# Shaping a minibinder against an archaeal DUF91 protein

The surface this binder covers is mostly helical, a patch of tyrosines and valines bordered by charged and polar side chains. It belongs to a DUF91 domain-containing protein from an archaeon. The binder, 76 residues long, meets it with its first and third helices.

Target sequence: MEQLLADIIENLKSIDIYKITHIQNETDFEKFVYNRLDEILDKKINLMTQSRTYKEGREVRPDIIIGKDDILIELKYDLKGINDIYRLYYQAVKYSKRANYALILCVHDPDEILLKNDIKDLESVEKVKLVHIY

Starting binder sequence: VSERVMRMYEDILELFKDMLPEEELEQFRREFQELVKNNKDGDEEAGEEGLLRLFFKYFRMYRERKEREERERRSQ

The predicted pose of the binder on its target:
């Protein structure tokens, strides 16, 4: 599990989003990441995206689930302001308790919203790994 | 407030029961009650944003306390 987590993080860090012309929103980003993981993961490892049902208030789910809640991934394509940070913290605390091994926060933050708001402590939440996508 | 915002509030209370002293938890409850009073029209987006801001406020208080405790332990 530790080597698997390291391999996933290394692969995600290798993404150069500006060289990938078909990513224009969070949905495109989610599909790209899912397909990348599907290519690199052992086929015996369960890989799921959470289906977005538009049923109000019942389904707070991470974007990608690996195994049986072993590793969870939450994707943020383009942070815009402080409200996105508030939500990211809530999701970090909530999903890290669900994850059996780790929660990866995979964030494309071109306006440097995290830095501008002096956000340094997301990885201080237990099991949380922050991955920046440039 | 909407049913979604109330569920989020209940989830956050459960998270905070193990993290906040009773005094801070009571204050969090009071601030949420004021948020509900000020959101009589039931604007779900405004309610959710307000609740998330309260979560961040109290979570940061918790983190700052833990960082202070860690700093004091290491300075001994």
């Amino acid at each position: 599990m530790e080597q698997l987590l390291a391999d996933i993080i290394e692969n995600l860090k290798s993404i150069d989003i500006y060289k990938i012309t078909h990513i224009q929103n969070e949905t495109d980003f989610e599909k790209f990441v899912y397909n990348r993981l599907d290519e690199i993961l052992d086929k015996k490892i369960n890989l799921m995206t959470q289906s977005r049902t538009y049923k109000e208030g019942r389904e707070v789910r991470p974007d990608i689930i690996i195994g049986k809640d072993d590793i969870l991934i939450e994707l943020k394509y383009d942070l815009k302001g402080i409200n996105d940070i508030y939500r990211l913290y809530y999701q970090a605390v909530k999903y890290s308790k669900r994850a059996n091994y780790a929660l990866i926060l995979c964030v494309h933050d071109p306006d440097e919203i995290l830095l501008k708001n002096d956000i340094k402590d997301l990885e201080s939440v237990e099991k949380v790994k922050l991955v920046h996508i440039y | 407030v909407s049913e979604r915002v109330m569920r989020m509030y209940e989830d956050i209370l459960e998270l905070f029961k193990d993290m906040l002293p009773e005094e801070e938890l009571e204050q969090f409850r009071r601030e949420f009650q004021e948020l509900v009073k000020n959101n009589k029209d039931g604007d779900e987006e405004a309610g959710e944003e307000g609740l998330l801001r309260l979560f961040f406020k109290y979570f940061r208080m918790y983190r700052e306390r833990k960082e202070r405790e860690e700093r004091e332990r290491r300075s001994q």

Every verdict on binding here comes from assessing a predicted structure, so neither structures nor outcomes are measured. Each mutant is built on and compared with the baseline, the best design so far. Target residues are labelled as such; all others are the binder's.

## Met8→Tyr and Glu44→Met

Met8, in helix 1, rests against target Tyr90, while Glu44, in helix 3, has no steady partner. Could Met8→Tyr with Glu44→Met give the binder a tighter hold?

No, the predicted hold is looser, and the baseline stays. Tyr8 still meets target Tyr90 and also reaches target Val60, while Met44 stays out of the interface. These contacts do not explain the loss.

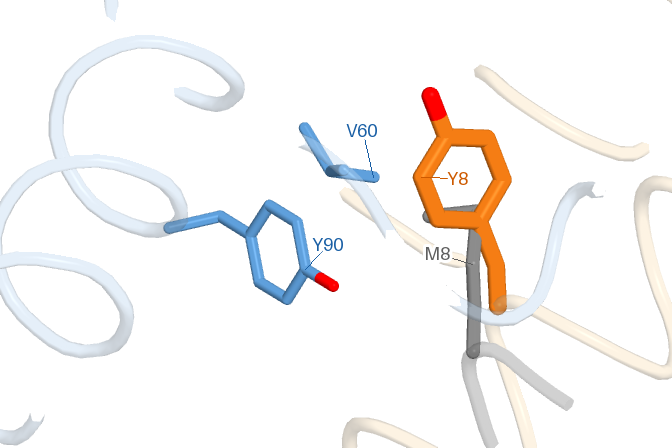
Met8→Tyr beside target Val60 and Tyr90, with the old side chain gray, the new one orange and target residues blue. Only one of the repeated predictions is pictured each time, with dashes for its possible hydrogen bonds; only those that persist from model to model count as bonds in the text.

## Arg4→Met, Glu44→Tyr and Phe55→Tyr

Arg4, in helix 1, lies against target Gly57, and Glu44 is unengaged. Phe55, in helix 3, nestles among target Tyr89, Tyr90 and Val93. Do these substitutions cost us anything in binding?

Yes, much of the predicted binding is lost, and the mutant cannot be placed reliably on the target. An added hydroxyl at position 55 may be hard to bury, though the other substitutions could contribute.

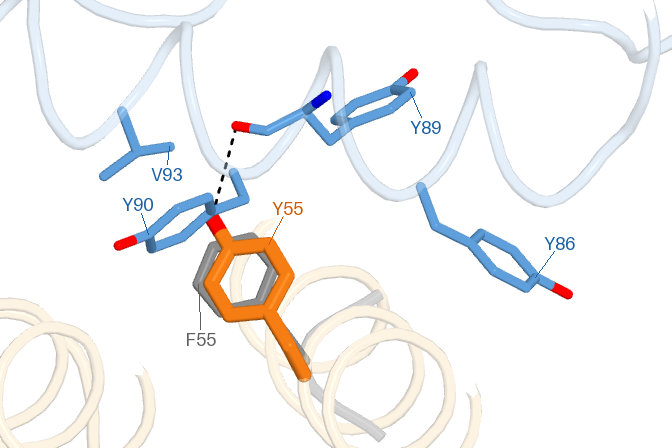
Phe55→Tyr among target Tyr86, Tyr89, Tyr90 and Val93.

## Arg4→Met, Phe55→Pro and Phe56→Ile

Arg4 touches target Gly57, while Phe55 and Phe56 together cover target Tyr86, Tyr89, Tyr90 and Val93. Can a mutant with methionine, proline and isoleucine in their places out-bind the baseline?

No, it is predicted to fall far short. No dependable binding arrangement emerges. Proline tends to break helices, and removing both rings probably weakens packing against the target's tyrosines.

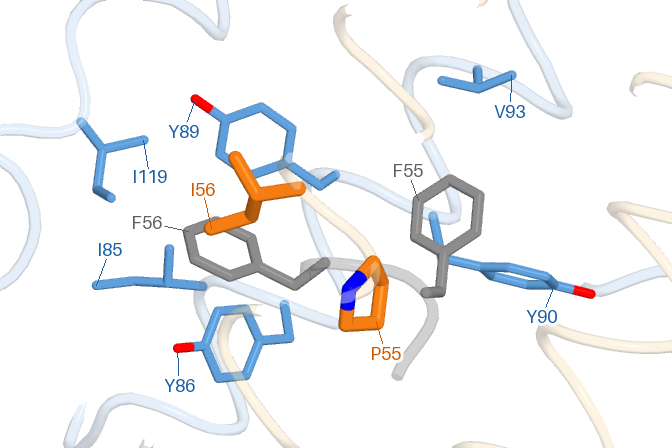
Phe55→Pro and Phe56→Ile near target Tyr86, Tyr89, Tyr90 and Val93.

## Ile12→Phe, Phe55→Val and Arg63→Ser

Ile12, in helix 1, shares target Tyr90 with Phe55. Arg63, in helix 3, hydrogen-bonds to target Ser124. Hypothetically, would these substitutions make binding worse or better?

Far worse, by prediction, and the binder's position becomes uncertain. Valine may be too short to fill the space Phe55 leaves, but its effect cannot be separated from the others.

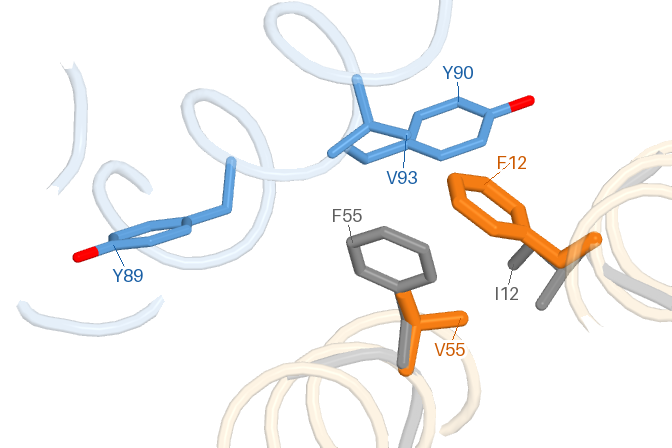
Ile12→Phe and Phe55→Val, overlaid on the baseline's pose, with target Tyr89, Tyr90 and Val93.

## Arg7→Lys and Phe55→Tyr

Arg7, in helix 1, hydrogen-bonds to the backbone of target Gly57, and Phe55 contacts target Tyr89, Tyr90 and Val93. Could these conservative substitutions tighten the hold?

No, the computed hold is far looser, with no trustworthy placement. Both mutants carrying Phe55→Tyr fare badly with different companions, which suggests that even an extra hydroxyl is unwelcome here.

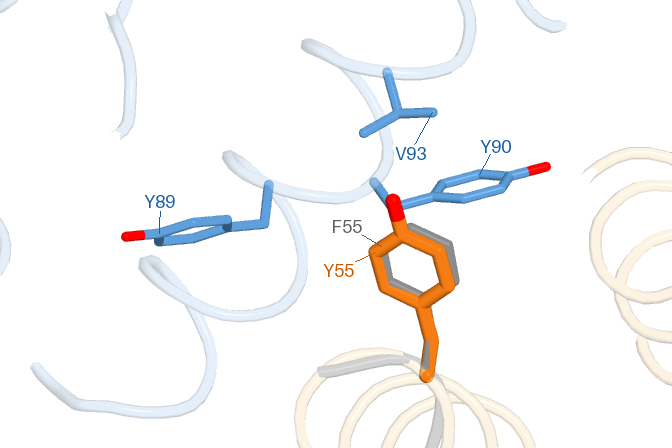
Phe55→Tyr, overlaid on the baseline's pose, with target Tyr89, Tyr90 and Val93.

## Arg4→Leu and Asp11→Leu

Along helix 1, Arg4 meets target Gly57 and Asp11 forms a salt bridge with target Lys94. Does putting leucine at both positions cost any binding?

Yes, predicted binding drops. Leu4 only grazes target Arg58, and Leu11 brushes target Tyr90 and Lys94. Glu48 gains a salt bridge to target Arg58, but this and the faint leucine contacts apparently fail to replace what is removed.

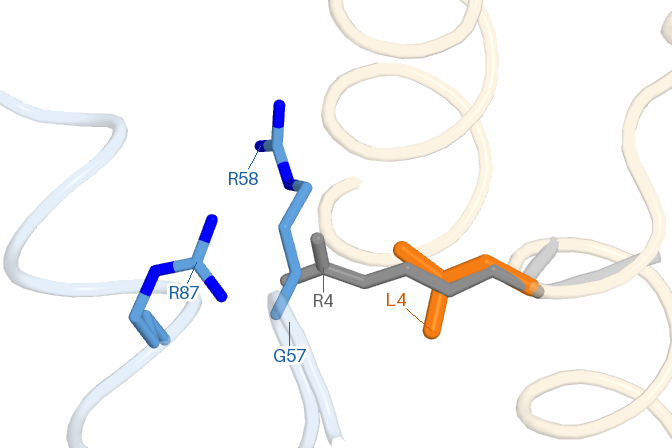
Arg4→Leu near target Gly57, Arg58 and Arg87.

## Arg4→Glu and Glu48→Tyr

Arg4 sits against target Gly57, and Glu48, in helix 3, pairs with the positive charge of target Arg87. Can this mutant out-bind the baseline?

No, it roughly ties in the prediction and is not kept. Glu4 forms a salt bridge with target Arg58 and hydrogen-bonds to its backbone, and Glu45 also pairs with that arginine. Tyr48 lies against target Arg58, Glu59 and Arg87, hydrogen-bonding to the latter two. These gains may simply offset the lost charge pair.

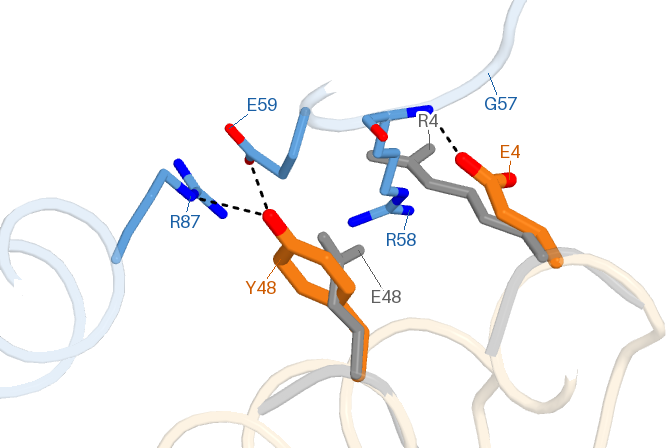
Arg4→Glu and Glu48→Tyr with target Gly57, Arg58, Glu59 and Arg87.

## Glu49→Ser, Leu52→Lys and Phe55→Ile

On helix 3, Glu49 touches target Asn83, Leu52 leans on target Arg87 and Tyr90, and Phe55 meets target Tyr89, Tyr90 and Val93. Would these substitutions make the binder worse or better?

Much worse, according to the computation, which yields no reliable complex. Lysine would bring positive charge near target Arg87, and isoleucine lacks a flat ring; either could be responsible.

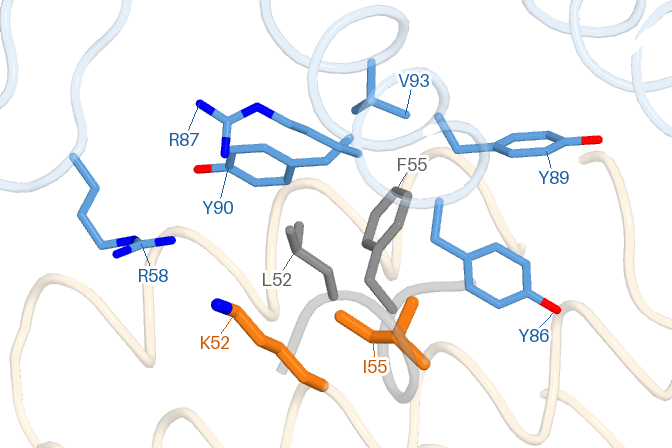
Leu52→Lys and Phe55→Ile near target Tyr86, Arg87, Tyr89, Tyr90 and Val93.

## Phe55→His and Phe56→Glu

Phe55 contacts target Tyr89, Tyr90 and Val93, and Phe56 contacts target Tyr86 and Tyr89. Could histidine and glutamate provide a tighter hold?

No, a far looser hold is predicted, and where the binder sits is unclear. Burying polar groups in place of these nonpolar rings is probably costly.

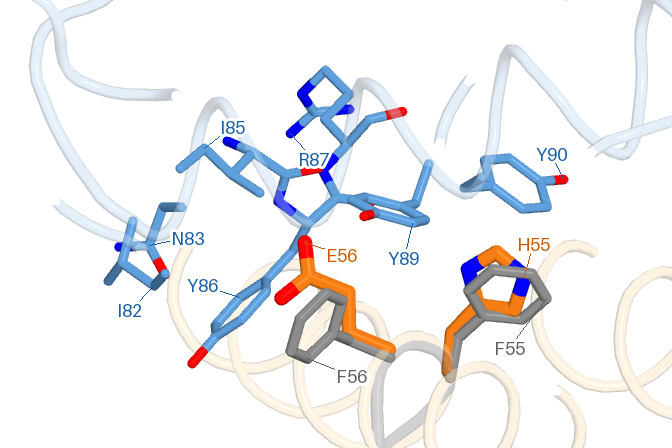
Phe55→His and Phe56→Glu, overlaid on the baseline's pose, near target Tyr86, Tyr89 and Tyr90.

## Glu48→Trp, Glu49→Asn and Leu52→Arg

Glu48 pairs with target Arg87, Glu49 meets target Asn83, and Leu52 covers target Arg87 and Tyr90. Do these substitutions cost us binding?

Yes, the predicted loss is large, leaving no convincing fit to inspect. Removing a negative charge and adding a positive one beside target Arg87 plausibly turns attraction into repulsion.

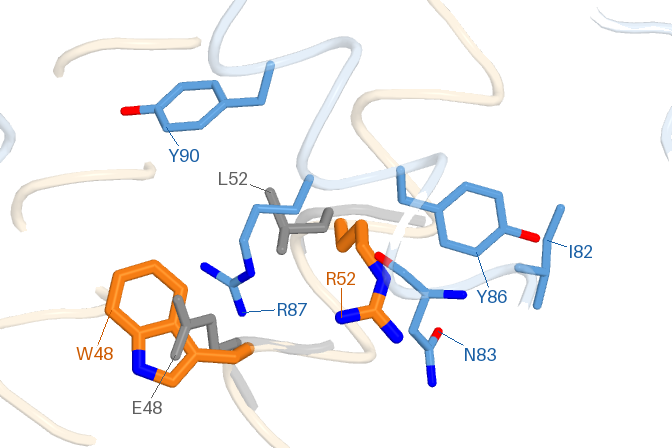
Glu48→Trp and Leu52→Arg, overlaid on the baseline's pose, near target Asn83, Tyr86, Arg87 and Tyr90.

## Arg53→Lys and Phe56→Tyr

Arg53, in helix 3, lies along target Tyr86, and Phe56 touches target Tyr86 and Tyr89. Can the mutant with lysine and tyrosine out-bind the baseline?

Yes, it is predicted to, and it becomes the new baseline. Lys53 and Tyr56 keep the same partners, and Leu52 now reaches target Tyr86 too. A snugger fit around that ring may explain the gain, though neither substitution can take sole credit.

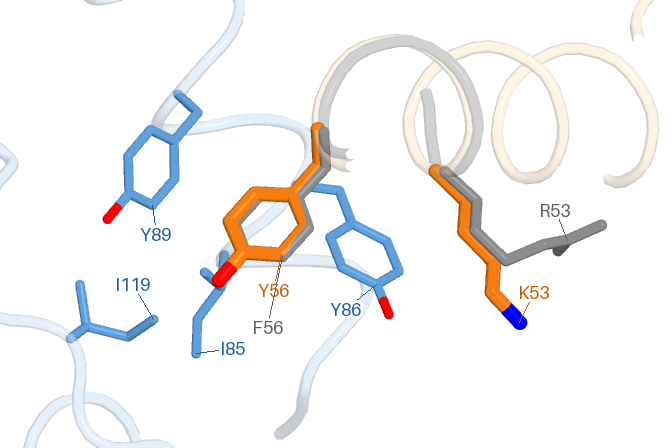
Arg53→Lys and Phe56→Tyr with target Ile85, Tyr86, Tyr89 and Ile119.

## Ile12→Phe and Glu48→Arg

Ile12 touches target Tyr90, and Glu48 forms its salt bridge with target Arg87. Hypothetically, would these substitutions worsen binding or improve it?

Modelled binding is far worse. Arg48 sits close to target Arg87, where the like charges probably repel. Phe12 still meets target Tyr90 and Asp11 gains a hydrogen bond to it, but Met8 loses that ring and Phe55 loses target Tyr89. The bulkier Phe12 may therefore also disturb the packing.

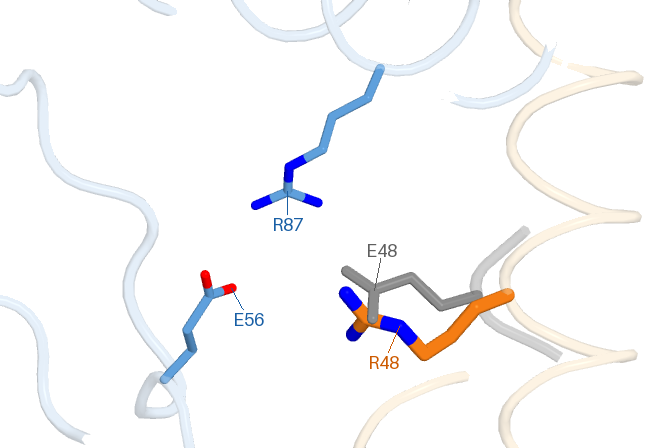
Glu48→Arg with target Glu56 and Arg87.

## Arg7→Gln, Glu10→Gln and Arg63→Lys

In this baseline, Arg7 only skims target Glu56, Gly57 and Arg58, nearby Glu10 has no steady partner, and Arg63 hydrogen-bonds to target Ser124. Could these substitutions tighten the hold?

No, the predicted hold stays similar, and the baseline stands. Neither glutamine engages the target, Lys63 just brushes target Ser124, and Asp11 loses its salt bridge to target Lys94. These polar links seem dispensable here.

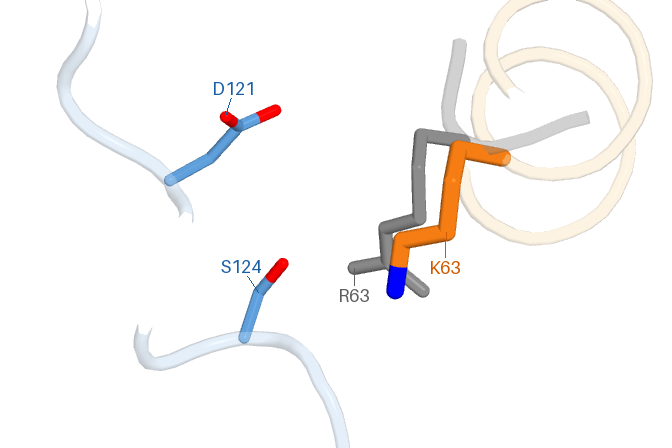
Arg63→Lys near target Asp121 and Ser124.

## Arg4→Pro, Lys53→Arg and Phe55→Glu

Arg4 now lacks a steady contact, Lys53 rests on target Tyr86, and Phe55 meets target Tyr89, Tyr90 and Val93. Do these substitutions carry a cost in binding?

Yes, a heavy one is predicted. Pro4 grazes target Arg58 and Arg53 keeps target Tyr86, but Glu55 retains only target Tyr90. Leu15 loses target Tyr90, and Leu52 loses target Tyr86. A charge at position 55 likely loosens the nonpolar core.

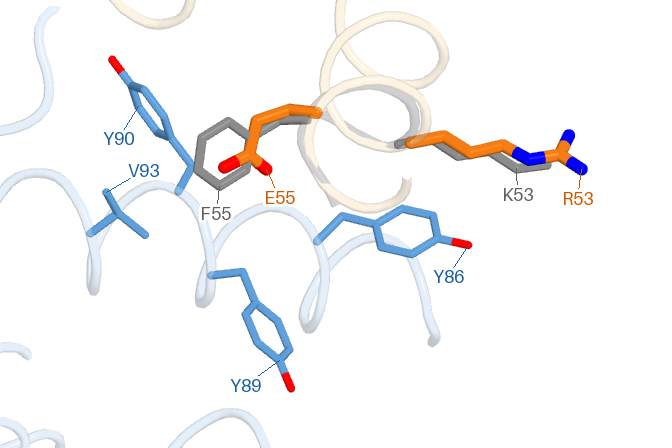
Lys53→Arg and Phe55→Glu with target Tyr86, Tyr89, Tyr90 and Val93.

## Arg7→Asn, Glu49→Asn and Phe59→Tyr

Arg7 skims the stretch around target Gly57, and Glu49 hydrogen-bonds to target Asn83. Phe59, in helix 3, contacts target Tyr89, Val93 and Val125. Can this mutant out-bind the baseline?

Yes, by prediction it can, and all three substitutions are carried forward. Asn7 has no steady partner, Asn49 touches target Asn83 without the hydrogen bond, and Tyr59 keeps only target Tyr89 and Val93. Arg63 also loses its bond to target Ser124. The contacts do not account for the improvement.

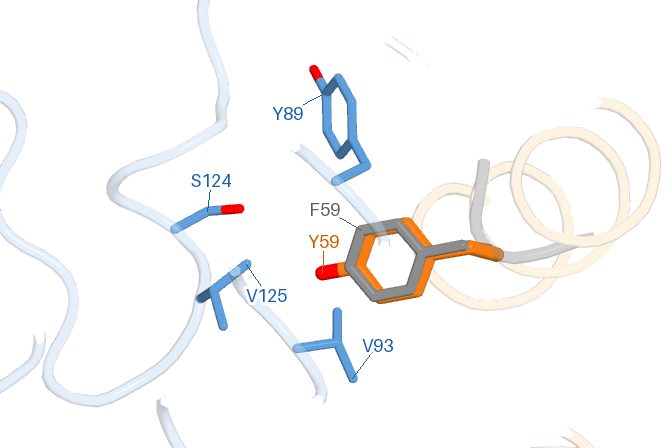
Phe59→Tyr with target Tyr89, Val93, Ser124 and Val125.

## Glu3→Arg and Arg60→Met

Glu3, in helix 1, makes no lasting contact, while Arg60, in helix 3, forms a salt bridge with target Asp121. Would these substitutions make binding worse or better?

Neither, as computed, so they are not kept. Arg3 remains unengaged, and Met60 settles against target Tyr89, perhaps making up for the salt bridge with nonpolar contact.

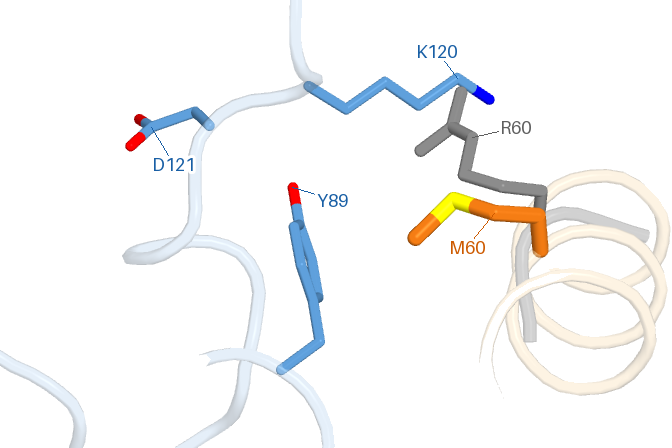
Arg60→Met near target Tyr89, Lys120 and Asp121.

## Ile12→Val and Phe55→Val

Ile12 meets target Tyr90, and Phe55 spans target Tyr89, Tyr90 and Val93. Could valine at both positions give a tighter hold?

No, the expected hold is far looser. Val12 keeps target Tyr90, but Val55 scarcely reaches it and Leu15 loses it, although Tyr59 picks up target Val125. The likeliest cause is a gap where the Phe55 ring sits in the baseline.

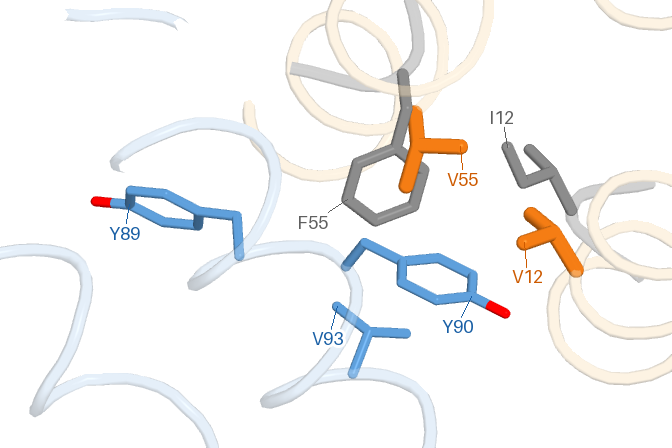
Ile12→Val and Phe55→Val with target Tyr89, Tyr90 and Val93.

## The resulting design

The best design carries Arg7→Asn, Glu49→Asn, Arg53→Lys, Phe56→Tyr and Phe59→Tyr. It is predicted to bind far better than the starting binder, and its interface is modelled with confidence.

Final sequence: VSERVMNMYEDILELFKDMLPEEELEQFRREFQELVKNNKDGDEEAGENGLLKLFYKYYRMYRERKEREERERRSQ

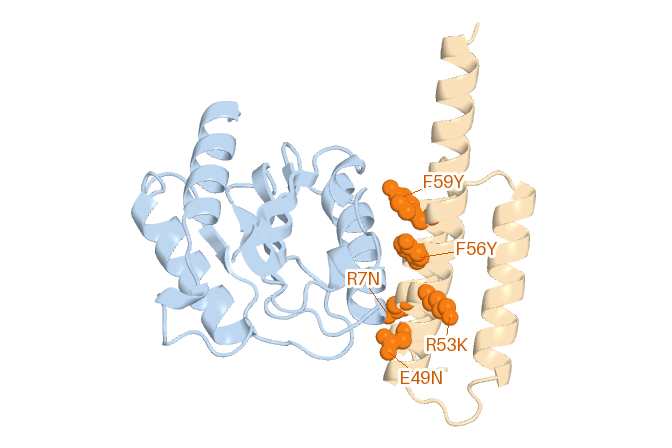
The whole final complex, with the target pale blue, the binder pale orange and side chains that differ from the start as orange spheres.

## What this target wants from a binder

The predictions favor a nonpolar and aromatic face over target Tyr86, Tyr89, Tyr90 and Val93. Phe55 appears central: it is never changed alone, but every mutant replacing it, whether with tyrosine, histidine, isoleucine, valine, proline or glutamate, fares far worse. Leu52 sits beside it, and Met8, Ile12 and Leu15 cover target Tyr90 from helix 1. Mutants with aromatic rings at position 8 or 12 do worse, though always alongside other substitutions.

Tyrosine suits positions 56 and 59, with Lys53 along target Tyr86 and Asn49 against target Asn83, although these gains come in groups. Near target Arg87, the predictions favor glutamate at position 48, while a hydrogen-bonding tyrosine is tolerated together with Arg4→Glu. The outer polar links from Asp11, Arg60 and Arg63 look more negotiable, since each disappears in some mutant without a predicted loss.

The predictions argue against positive charge at positions 48 and 52, against charge or proline within the aromatic core, and above all against giving up Phe55.